Engineer: The target is the small subunit of a phage terminase, P27 family, from Bacillota. The binder is a 92-residue helical minibinder.
Target sequence: MTNDRDNERLKDVRKLKKILKLVPADRKDIAEKLIVEISFVAETLADLREKIKENGTVDHFKQGKQEFLRESPALKSYNTTIQRYSLLYKQLTDLLPPPEVDSKKKNEVLDFITKQG
Starting binder sequence: SEVMKYAKKLMKKYGGDEAKIQNEIMKYVAKKVKGKSKKEAIKEIAKMQAEAMREPSPAKQMAISAINLYLIQNGLDDLDEQLDFLMEALNQ

Predicted structure:
Amino acid sequence: MTNDRDNERLKDVRKLKKILKLVPADRKDIAEKLIVEISFVAETLADLREKIKENGTVDHFKQGKQEFLRESPALKSYNTTIQRYSLLYKQLTDLLPPPEVDSKKKNEVLDFITKQG
Amino acid sequence: SEVMKYAKKLMKKYGGDEAKIQNEIMKYVAKKVKGKSKKEAIKEIAKMQAEAMREPSPAKQMAISAINLYLIQNGLDDLDEQLDFLMEALNQ
């Protein structure tokens, strides 16, 4: 379980570093700050998933066990945090070169993100 | 969107019975991914996540919660793969 979470972190870091290489030089400082925040948010998602899995096995004693899991604070935080992740990621990919100049590079990043996952 | 139209219908029908609504949305998700490989199921769920994230109504929170809970409870929660498909869906 910890090993699976560490693997997810390594995959995320590799993908973010590849995106950083495609960002124009004058935008790399902003991209690096976004990557730090995205990485922190990804860690938070991994922590929350572990808490959601734990609570599902621990909280069922209260009757309506499935219902309690659905309302857990960890699940509520997860739902908010994944939306934040997507917004930050979009801000990062918006820094990529214009499509008419580097459309192949942008497509390769999007293709790599979706196909390698 | 199909999942959001269904979520709104459920909220109308069952009012504030959040547990009932959540269970019905999770059943809907299960039906949509029935027979798909794990990877294709995660991709289909990511499309529903993206649709829910675009929703401006109160149904957004209910749908996001049910979809994420289904994903996690059914072992479809490879974070890297799930987030990749989600970002692809949000770009469409």
């Amino acid at each position: 379980m910890t090993n699976d979470r560490d693997n997810e972190r390594l995959k995320d870091v590799r993908k973010l570093k590849k995106i950083l290489k495609l960002v124009p030089a004058d935008r790399k400082d902003i991209a690096e700050k976004l990557i730090v925040e995205i990485s922190f948010v990804a860690e938070t998602l991994a922590d929350l998933r572990e808490k959601i899995k734990e609570n599902g096995t621990v909280d069922h004693f209260k009757q309506g066990k499935q219902e309690f899991l659905r309302e857990s604070p960890a699940l509520k935080s997860y739902n908010t945090t994944i939306q934040r992740y997507s917004l930050l990621y979009k801000q990062l990919t918006d820094l990529l070169p214009p499509p008419e100049v580097d459309s192949k590079k942008k497509n390769e990043v999007l293709d790599f993100i979706t196909k390698q996952g | 969107s199909e999942v959001m139209k269904y979520a709104k219908k459920l909220m109308k029908k069952y009012g504030g019975d959040e547990a009932k609504i959540q269970n019905e949305i999770m059943k809907y998700v299960a039906k949509k991914v029935k027979g798909k490989s794990k990877k294709e199921a995660i991709k289909e769920i990511a499309k529903m996540q993206a649709e829910a994230m675009r929703e401006p109504s109160p149904a957004k929170q209910m749908a996001i919660s049910a979809i994420n809970l289904y994903l996690i409870q059914n072992g479809l929660d490879d974070l890297d793969e799930q987030l990749d498909f989600l970002m692809e869906a949000l770009n469409q």
How does the starting design sit?

Analyst: Structures and outcomes alike are computed here, with no experiment behind them. In the model, the binder lies mainly along target helices with its own helices 4 and 5. Binder Ile72 rests against target Ile52 and Tyr78, Leu79 against Leu45 and Arg49, and Leu83 against Ile82 and Tyr85. On helix 3, Met53 covers target Ile82 and Gln83. Around this greasy core, binder Asp77 pairs with target Lys53 and Asp84 with Lys15, while Asn68 and Ser65 hydrogen-bond to Asn79. Less comfortably, binder Asp78 and Asp80 sit near target Glu8 and Asp12, acid facing acid. This design is the first reference.

Engineer: Step 1 pairs p.Ile72Gln on helix 4 with p.Asp77Lys in the following loop. Which way does binding move?

Analyst: Downward: binding is predicted to deteriorate, and the reference stays. Ile72 had target Ile52 and Tyr78 as neighbours, and Asp77 had Lys53 plus a backbone hydrogen bond to Arg49. The model can't place the variant reliably. Probably a polar side chain suits the greasy spot poorly, and a lysine faces target residues of its own charge.

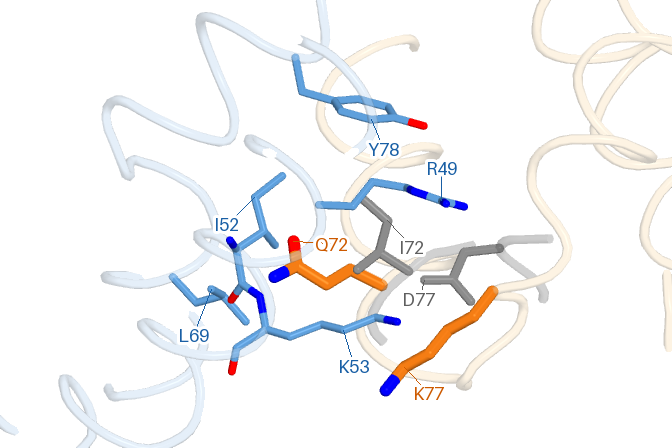
Binder p.Ile72Gln and p.Asp77Lys laid onto the earlier design's pose, old side chains gray and new ones orange, with target Arg49, Ile52, Lys53, Leu69 and Tyr78 in blue. Dashes in these pictures mark polar contacts in a single prediction; the discussion ignores those that don't recur across predictions.

Engineer: Step 2 is p.Asn23Glu on helix 2 with p.Asp78Ser in the loop. Could it weaken the interaction?

Analyst: Unlikely; predicted binding stays similar, so the reference stands. Residue 23 has no steady contact before or after. Ser78 removes the acid near target Glu8 and just grazes Arg49. Binder Ser65 gains a hydrogen bond to target Glu71, and Leu83 reaches Leu45. Easing the acid-acid clash may help a little, but the prediction shows no net benefit.

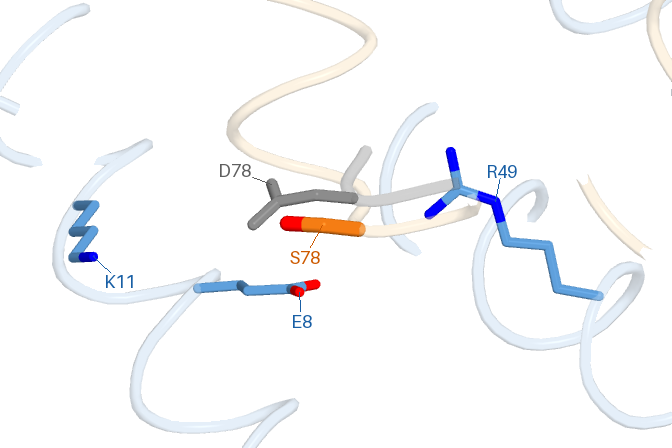
Binder p.Asp78Ser with target Glu8, Lys11 and Arg49.

Engineer: Step 3 combines p.Leu71Met on helix 4 and p.Gln82Phe on helix 5. Is it tolerated without loss of affinity?

Analyst: No, a loss of affinity is predicted, and the reference is kept. Leu71 had no steady target contact, and Gln82 only brushed target Tyr78 and Ile82. The variant has no dependable pose, and such thin contacts don't explain why.

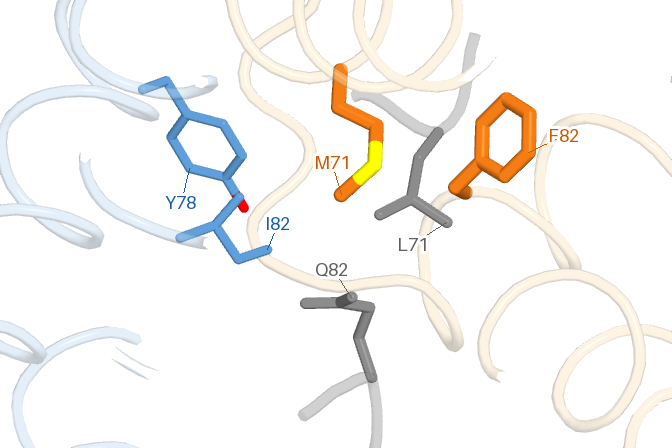
Binder p.Gln82Phe and p.Leu71Met laid onto the earlier design's pose, with target Tyr78 and Ile82.

Engineer: Step 4 brings p.Asn23Trp on helix 2 and p.Phe85Ser on helix 5. Gain or loss?

Analyst: Seemingly neither; the prediction is a wash, and the reference doesn't change. Trp23 now lies against target Phe61, one aromatic ring near another, while residue 85 touches nothing steadily in either form. Binder Gln73 gains target Val58 and Leu83 gains Leu45, but binder Leu69 loses its contact with target Leu69. The gains and the loss may offset each other.

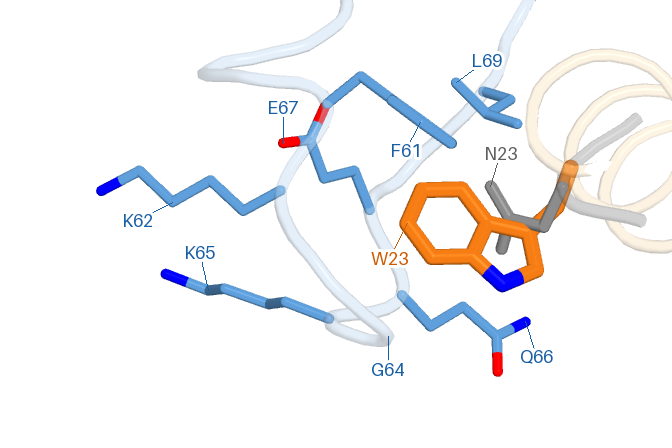
Binder p.Asn23Trp with target Phe61, Lys62, Gly64, Lys65, Gln66, Glu67 and Leu69.

Engineer: Step 5 is p.Leu69Ser on helix 4 with p.Glu81Leu on helix 5. Does it reduce the binder's affinity?

Analyst: No, predicted affinity seems steady, and the reference remains. Leu69 had leaned on target Leu69 and Leu75; Ser69 instead hydrogen-bonds to target Thr57. Binder Gln73 also bonds to Thr57, and Ala19 picks up target Leu69. Polar contacts plausibly make up for the lost greasy ones. Residue 81 makes no steady contact either way.

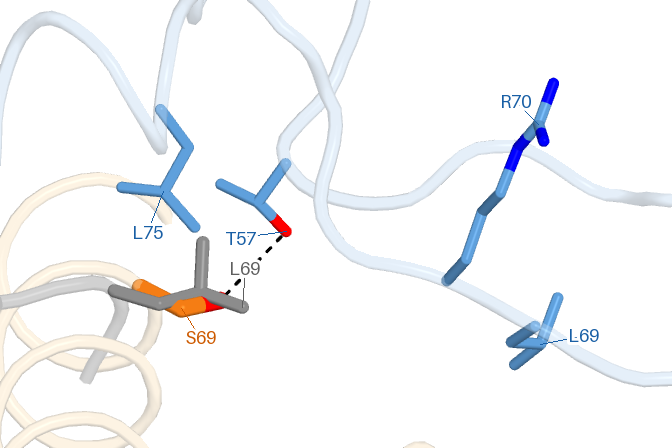
Binder p.Leu69Ser with target Thr57, Leu69, Arg70 and Leu75.

Engineer: Step 6 takes p.Gln49Ala on helix 3 and p.Gln82Lys on helix 5. How does affinity change?

Analyst: It probably falls, by prediction, so the reference holds. Both glutamines made only slight contact: Gln49 with target Ile82, Gln82 with Tyr78 and Ile82. The variant's placement is unreliable, and the old contacts are too weak to account for that.

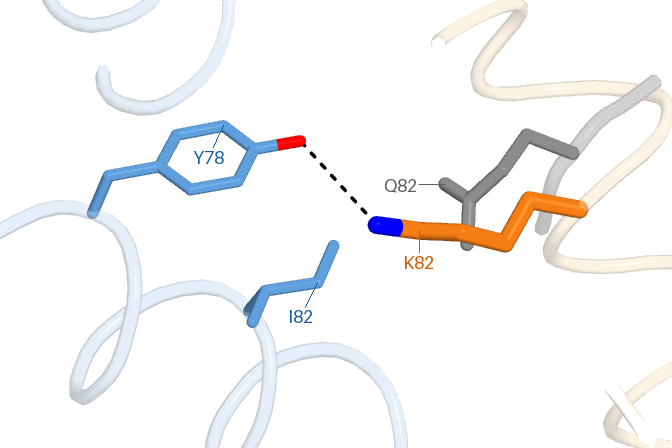
Binder p.Gln82Lys with target Tyr78 and Ile82.

Engineer: Step 7 joins p.Asp77Tyr in the loop to p.Met87Leu on helix 5. Which direction?

Analyst: Downward: weaker binding is predicted, and the reference stays put. Tyr77 can't offer the negative charge that Asp77 gave target Lys53, a likely part of the problem. Met87 had covered target Ser86 and Tyr89. With no trustworthy pose for the pair, the share due to Leu87 is unknown.

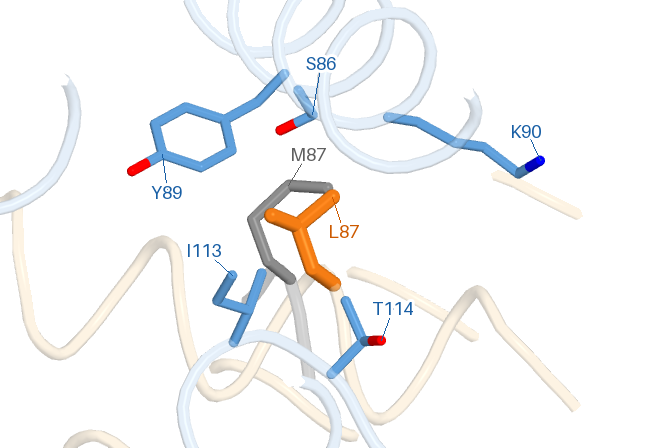
Binder p.Met87Leu with target Ser86, Tyr89, Lys90, Ile113 and Thr114.

Engineer: Step 8 is p.Ile64Val on helix 4 and p.Asp77Arg in the loop. Could that weaken the interaction?

Analyst: Yes, it likely weakens it, according to the model, and the reference is unchanged. Arg77 would put a positive charge where Asp77 met target Lys53 and Arg49, so repulsion is a fair inference. Val64 is a smaller version of a side chain that touched target Asn79 and Gln83. The model settles on no clear pose, so the two effects can't be separated.

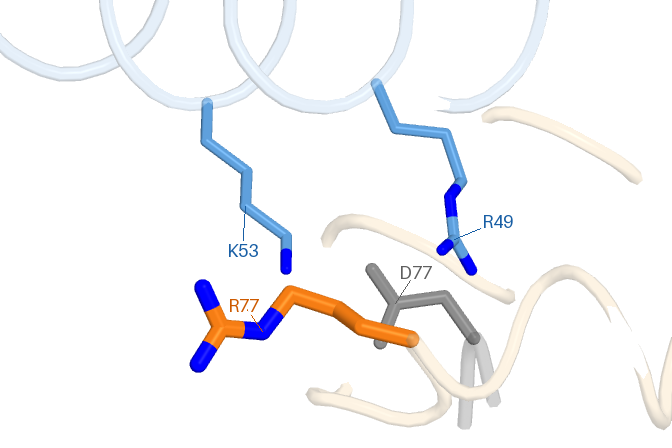
Binder p.Asp77Arg laid onto the earlier design's pose, with target Arg49 and Lys53.

Engineer: Step 9 puts in two tyrosines, p.Ser65Tyr on helix 4 and p.Asp84Tyr on helix 5. Is it tolerated?

Analyst: No, affinity is predicted to be lost, and the reference carries on. Ser65 had a hydrogen bond to target Asn79. Asp84 had a salt bridge to Lys15, a hydrogen bond to the backbone of Gly117, and contact with Thr114. Tyrosine lacks the charge for that salt bridge, which may be why the pose is no longer dependable, though Tyr65 could be to blame as well.

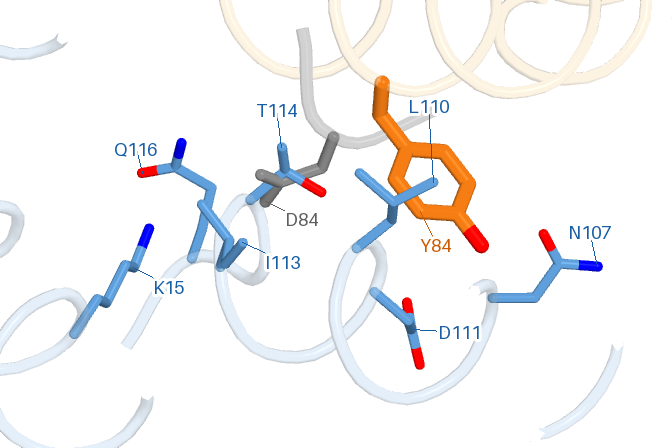
Binder p.Asp84Tyr with target Lys15, Asn107, Leu110, Asp111, Ile113, Thr114 and Gln116.

Engineer: Step 10 is p.Ile72Arg on helix 4 with p.Glu88Met on helix 5. Gain or loss, in your view?

Analyst: Seemingly a loss, on the prediction, and the reference survives. Arg72 would bring charge to the place where Ile72 met target Ile52 and Tyr78. As with glutamine in step 1, polarity looks unsuitable there. Glu88 only grazed target Thr114, so its part is unclear.

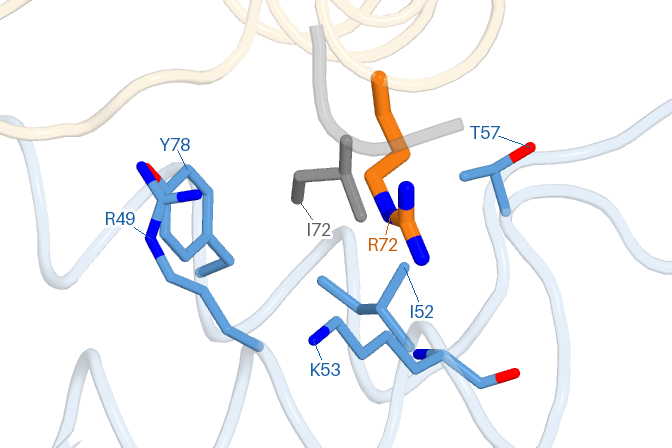
Binder p.Ile72Arg with target Arg49, Ile52, Lys53, Thr57 and Tyr78.

Engineer: Step 11 pairs p.Leu69Glu on helix 4 with p.Leu79Val on helix 5. Does it reduce affinity?

Analyst: No, affinity seems steady in the prediction; the reference still stands. Glu69 keeps contact with target Leu75 but gives up target Leu69. Val79 keeps Arg49 and gives up Leu45, as its smaller size might suggest. Each position retains part of its old contact, which may be enough.

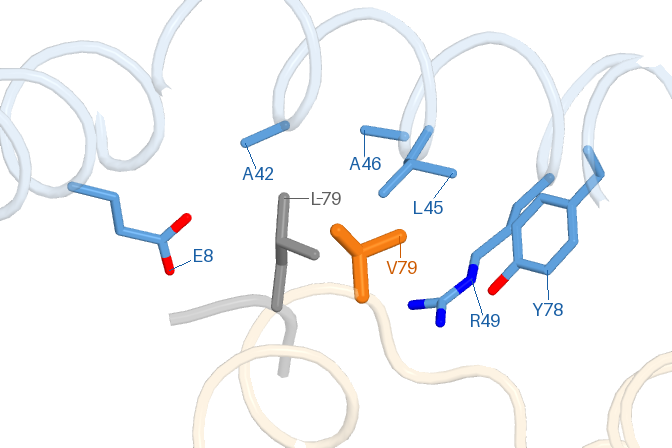
Binder p.Leu79Val with target Glu8, Ala42, Leu45, Ala46, Arg49 and Tyr78.

Engineer: Step 12 has p.Gln73Tyr on helix 4 and p.Asp77Ser in the loop. What happens to affinity?

Analyst: The model probably lowers it, and the reference is retained. Ser77 is small and polar but uncharged, so the pairing with target Lys53 would go. That fits the other Asp77 replacements, each of which also came with a partner. Gln73 had rested on target Leu69; without a reliable pose, Tyr73's role can't be judged.

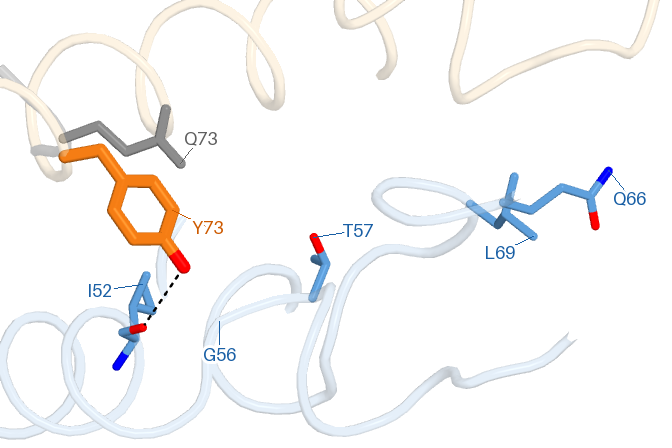
Binder p.Gln73Tyr with target Ile52, Gly56, Thr57, Gln66 and Leu69.

Engineer: Step 13 is p.Ala19Val on helix 2 and p.Gln73His on helix 4. Which way does binding go?

Analyst: No directional change is predicted, and the reference stays. Val19 trades target Glu67 for Leu69, a greasier neighbour, while His73 trades Leu69 for Thr57. Binder Ser65 gains a hydrogen bond to target Glu71, but binder Leu69 loses target Leu69. The contacts seem to be reshuffled more than improved.

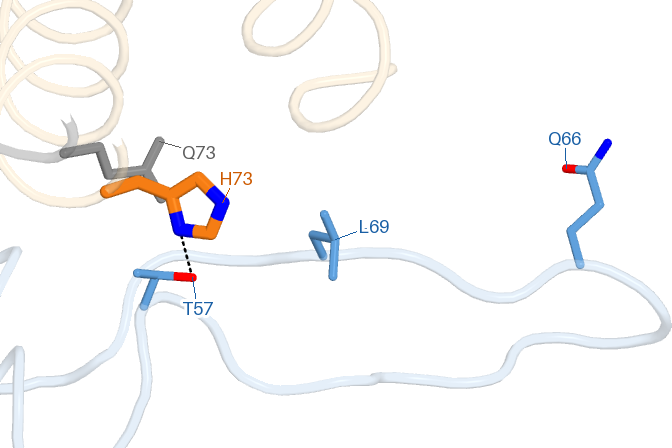
Binder p.Gln73His with target Thr57, Gln66 and Leu69.

Engineer: Step 14 is p.Asn23Lys on helix 2 with p.Met53Arg on helix 3. Could it weaken the interaction?

Analyst: Unlikely; it is predicted to strengthen it, and both substitutions go into the new reference. Met53 had covered target Ile82 and Gln83. The Arg53 side chain hydrogen-bonds to Gln83 and to the backbone of Asn79, polar partners that suit it. The pose also shifts: binder Asp77 gains a salt bridge with target Arg49, while Ile64 loses Gln83. Lys23 has no steady contact, so its share is unknown.

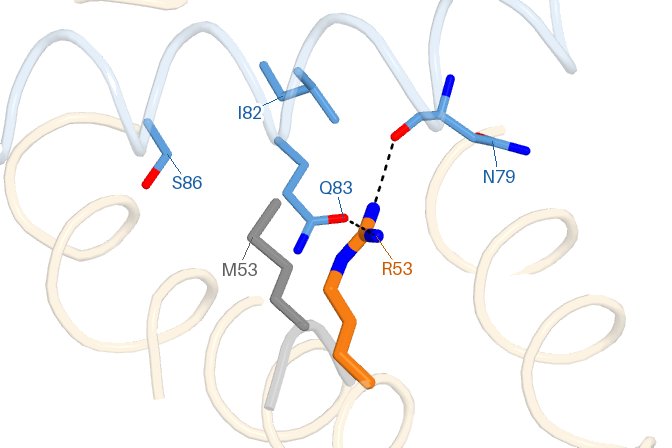
Binder p.Met53Arg with target Asn79, Ile82, Gln83 and Ser86.

Engineer: From that reference, step 15 takes p.Arg53Met on helix 3 and p.Ile67Leu on helix 4. Is it tolerated without loss?

Analyst: Yes, tolerated, with predicted affinity unchanged, so the reference keeps Arg53 and Ile67. Met53 returns to target Ile82 and Gln83, giving up the arginine's hydrogen bonds. The pose shifts again: binder Lys60 bonds to Gln83 and Ile64 regains it, but Asp77 loses its Arg49 salt bridge. Greasy contact may replace polar contact at 53 at no net cost. Residue 67 touches nothing steadily.

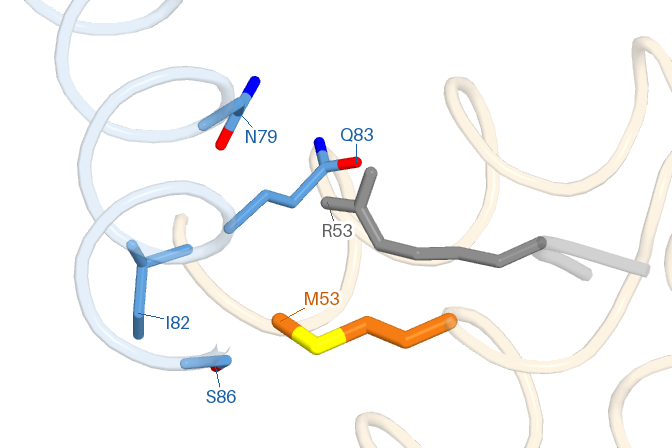
Binder p.Arg53Met, from the pair with p.Ile67Leu, with target Asn79, Ile82, Gln83 and Ser86.

Engineer: Step 16 makes the same p.Arg53Met change, now with p.Lys38Glu on helix 3. Gain or loss?

Analyst: Seemingly a gain, by prediction, so Glu38 and Met53 enter the reference beside Lys23. Met53 again covers target Ile82 and Gln83. Binder Leu79 gains Ala46, and the backbone of Leu76 bonds to Arg49, while Asp77 and Asp80 lose salt bridges to Arg49 and Lys15. Residue 38 has no steady target contact in either form. The contacts don't show why this pair does better than the previous one.

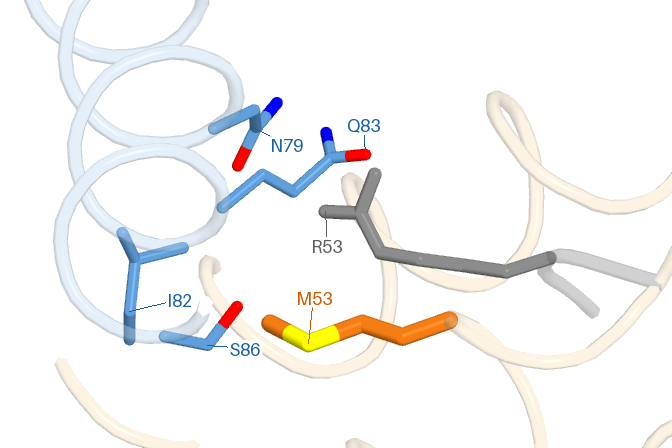
Binder p.Arg53Met, from the pair with p.Lys38Glu, with target Asn79, Ile82, Gln83 and Ser86.

Engineer: Step 17 is p.Ile67Leu on helix 4 with p.Glu81Leu on helix 5. Does it reduce affinity?

Analyst: No, predicted affinity seems to increase, and both leucines join the reference. Neither position touches the target steadily before or after. The changes appear elsewhere: binder Gln61 hydrogen-bonds to target Gln83, and Gln82 to Arg49 and Tyr78, while Ile72 loses Tyr78. Any effect of the leucines is therefore indirect, and its cause is unresolved.

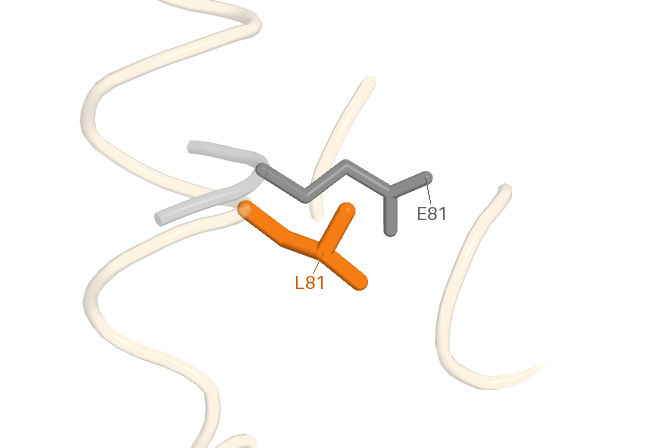
Binder p.Glu81Leu, with no target residue close enough to be drawn.

Engineer: That is the last step. Which design is best overall?

Analyst: The reference from step 17. It differs from the start by p.Asn23Lys, p.Lys38Glu, p.Ile67Leu and p.Glu81Leu, with methionine back at 53, and it is predicted to bind far better than the start.
Final binder sequence: SEVMKYAKKLMKKYGGDEAKIQKEIMKYVAKKVKGKSEKEAIKEIAKMQAEAMREPSPAKQMAISALNLYLIQNGLDDLDLQLDFLMEALNQ

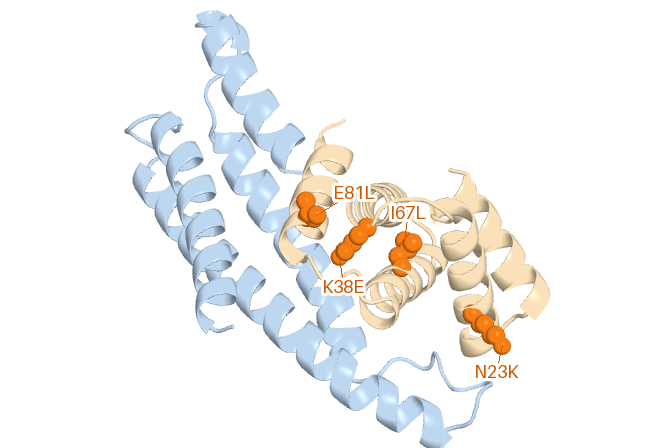
The whole final complex, target pale blue and binder pale orange, with the side chains that differ from the start as orange spheres.

Engineer: What does this target want from a binder?

Analyst: The predictions favor a greasy strip from binder helices 4 and 5, with acids at chosen points beside it. Position 72 should stay apolar, against target Ile52: glutamine and arginine both sat in losing pairs. Leucines at 79 and 83 serve the surface around target Leu45, Ile82 and Tyr85, though valine at 79 was tolerated in its pair.

Position 77 favors aspartate, facing target Lys53. Lysine, arginine, tyrosine and serine all appeared in losing pairs, so the case is consistent, though never isolated. Keeping Asp84 near target Lys15 is sensible too, on the evidence of one pair.

Position 53 is flexible: methionine covers Ile82 and Gln83, while arginine finds hydrogen bonds. Position 69 accepted serine and glutamate without predicted loss. At 82, glutamine is the safer choice, since phenylalanine and lysine both came in losing pairs and the final model gives Gln82 hydrogen bonds to Arg49 and Tyr78.

Avoid positive charge facing target Arg49 and Lys53, and polar groups against Ile52. Acids near Glu8 and Asp12 look unfavorable on charge grounds, yet removing the one at 78 brought no predicted gain. Finally, positions away from the interface deserve attention: all four net changes lie at residues without steady target contact, and the models don't explain how they help.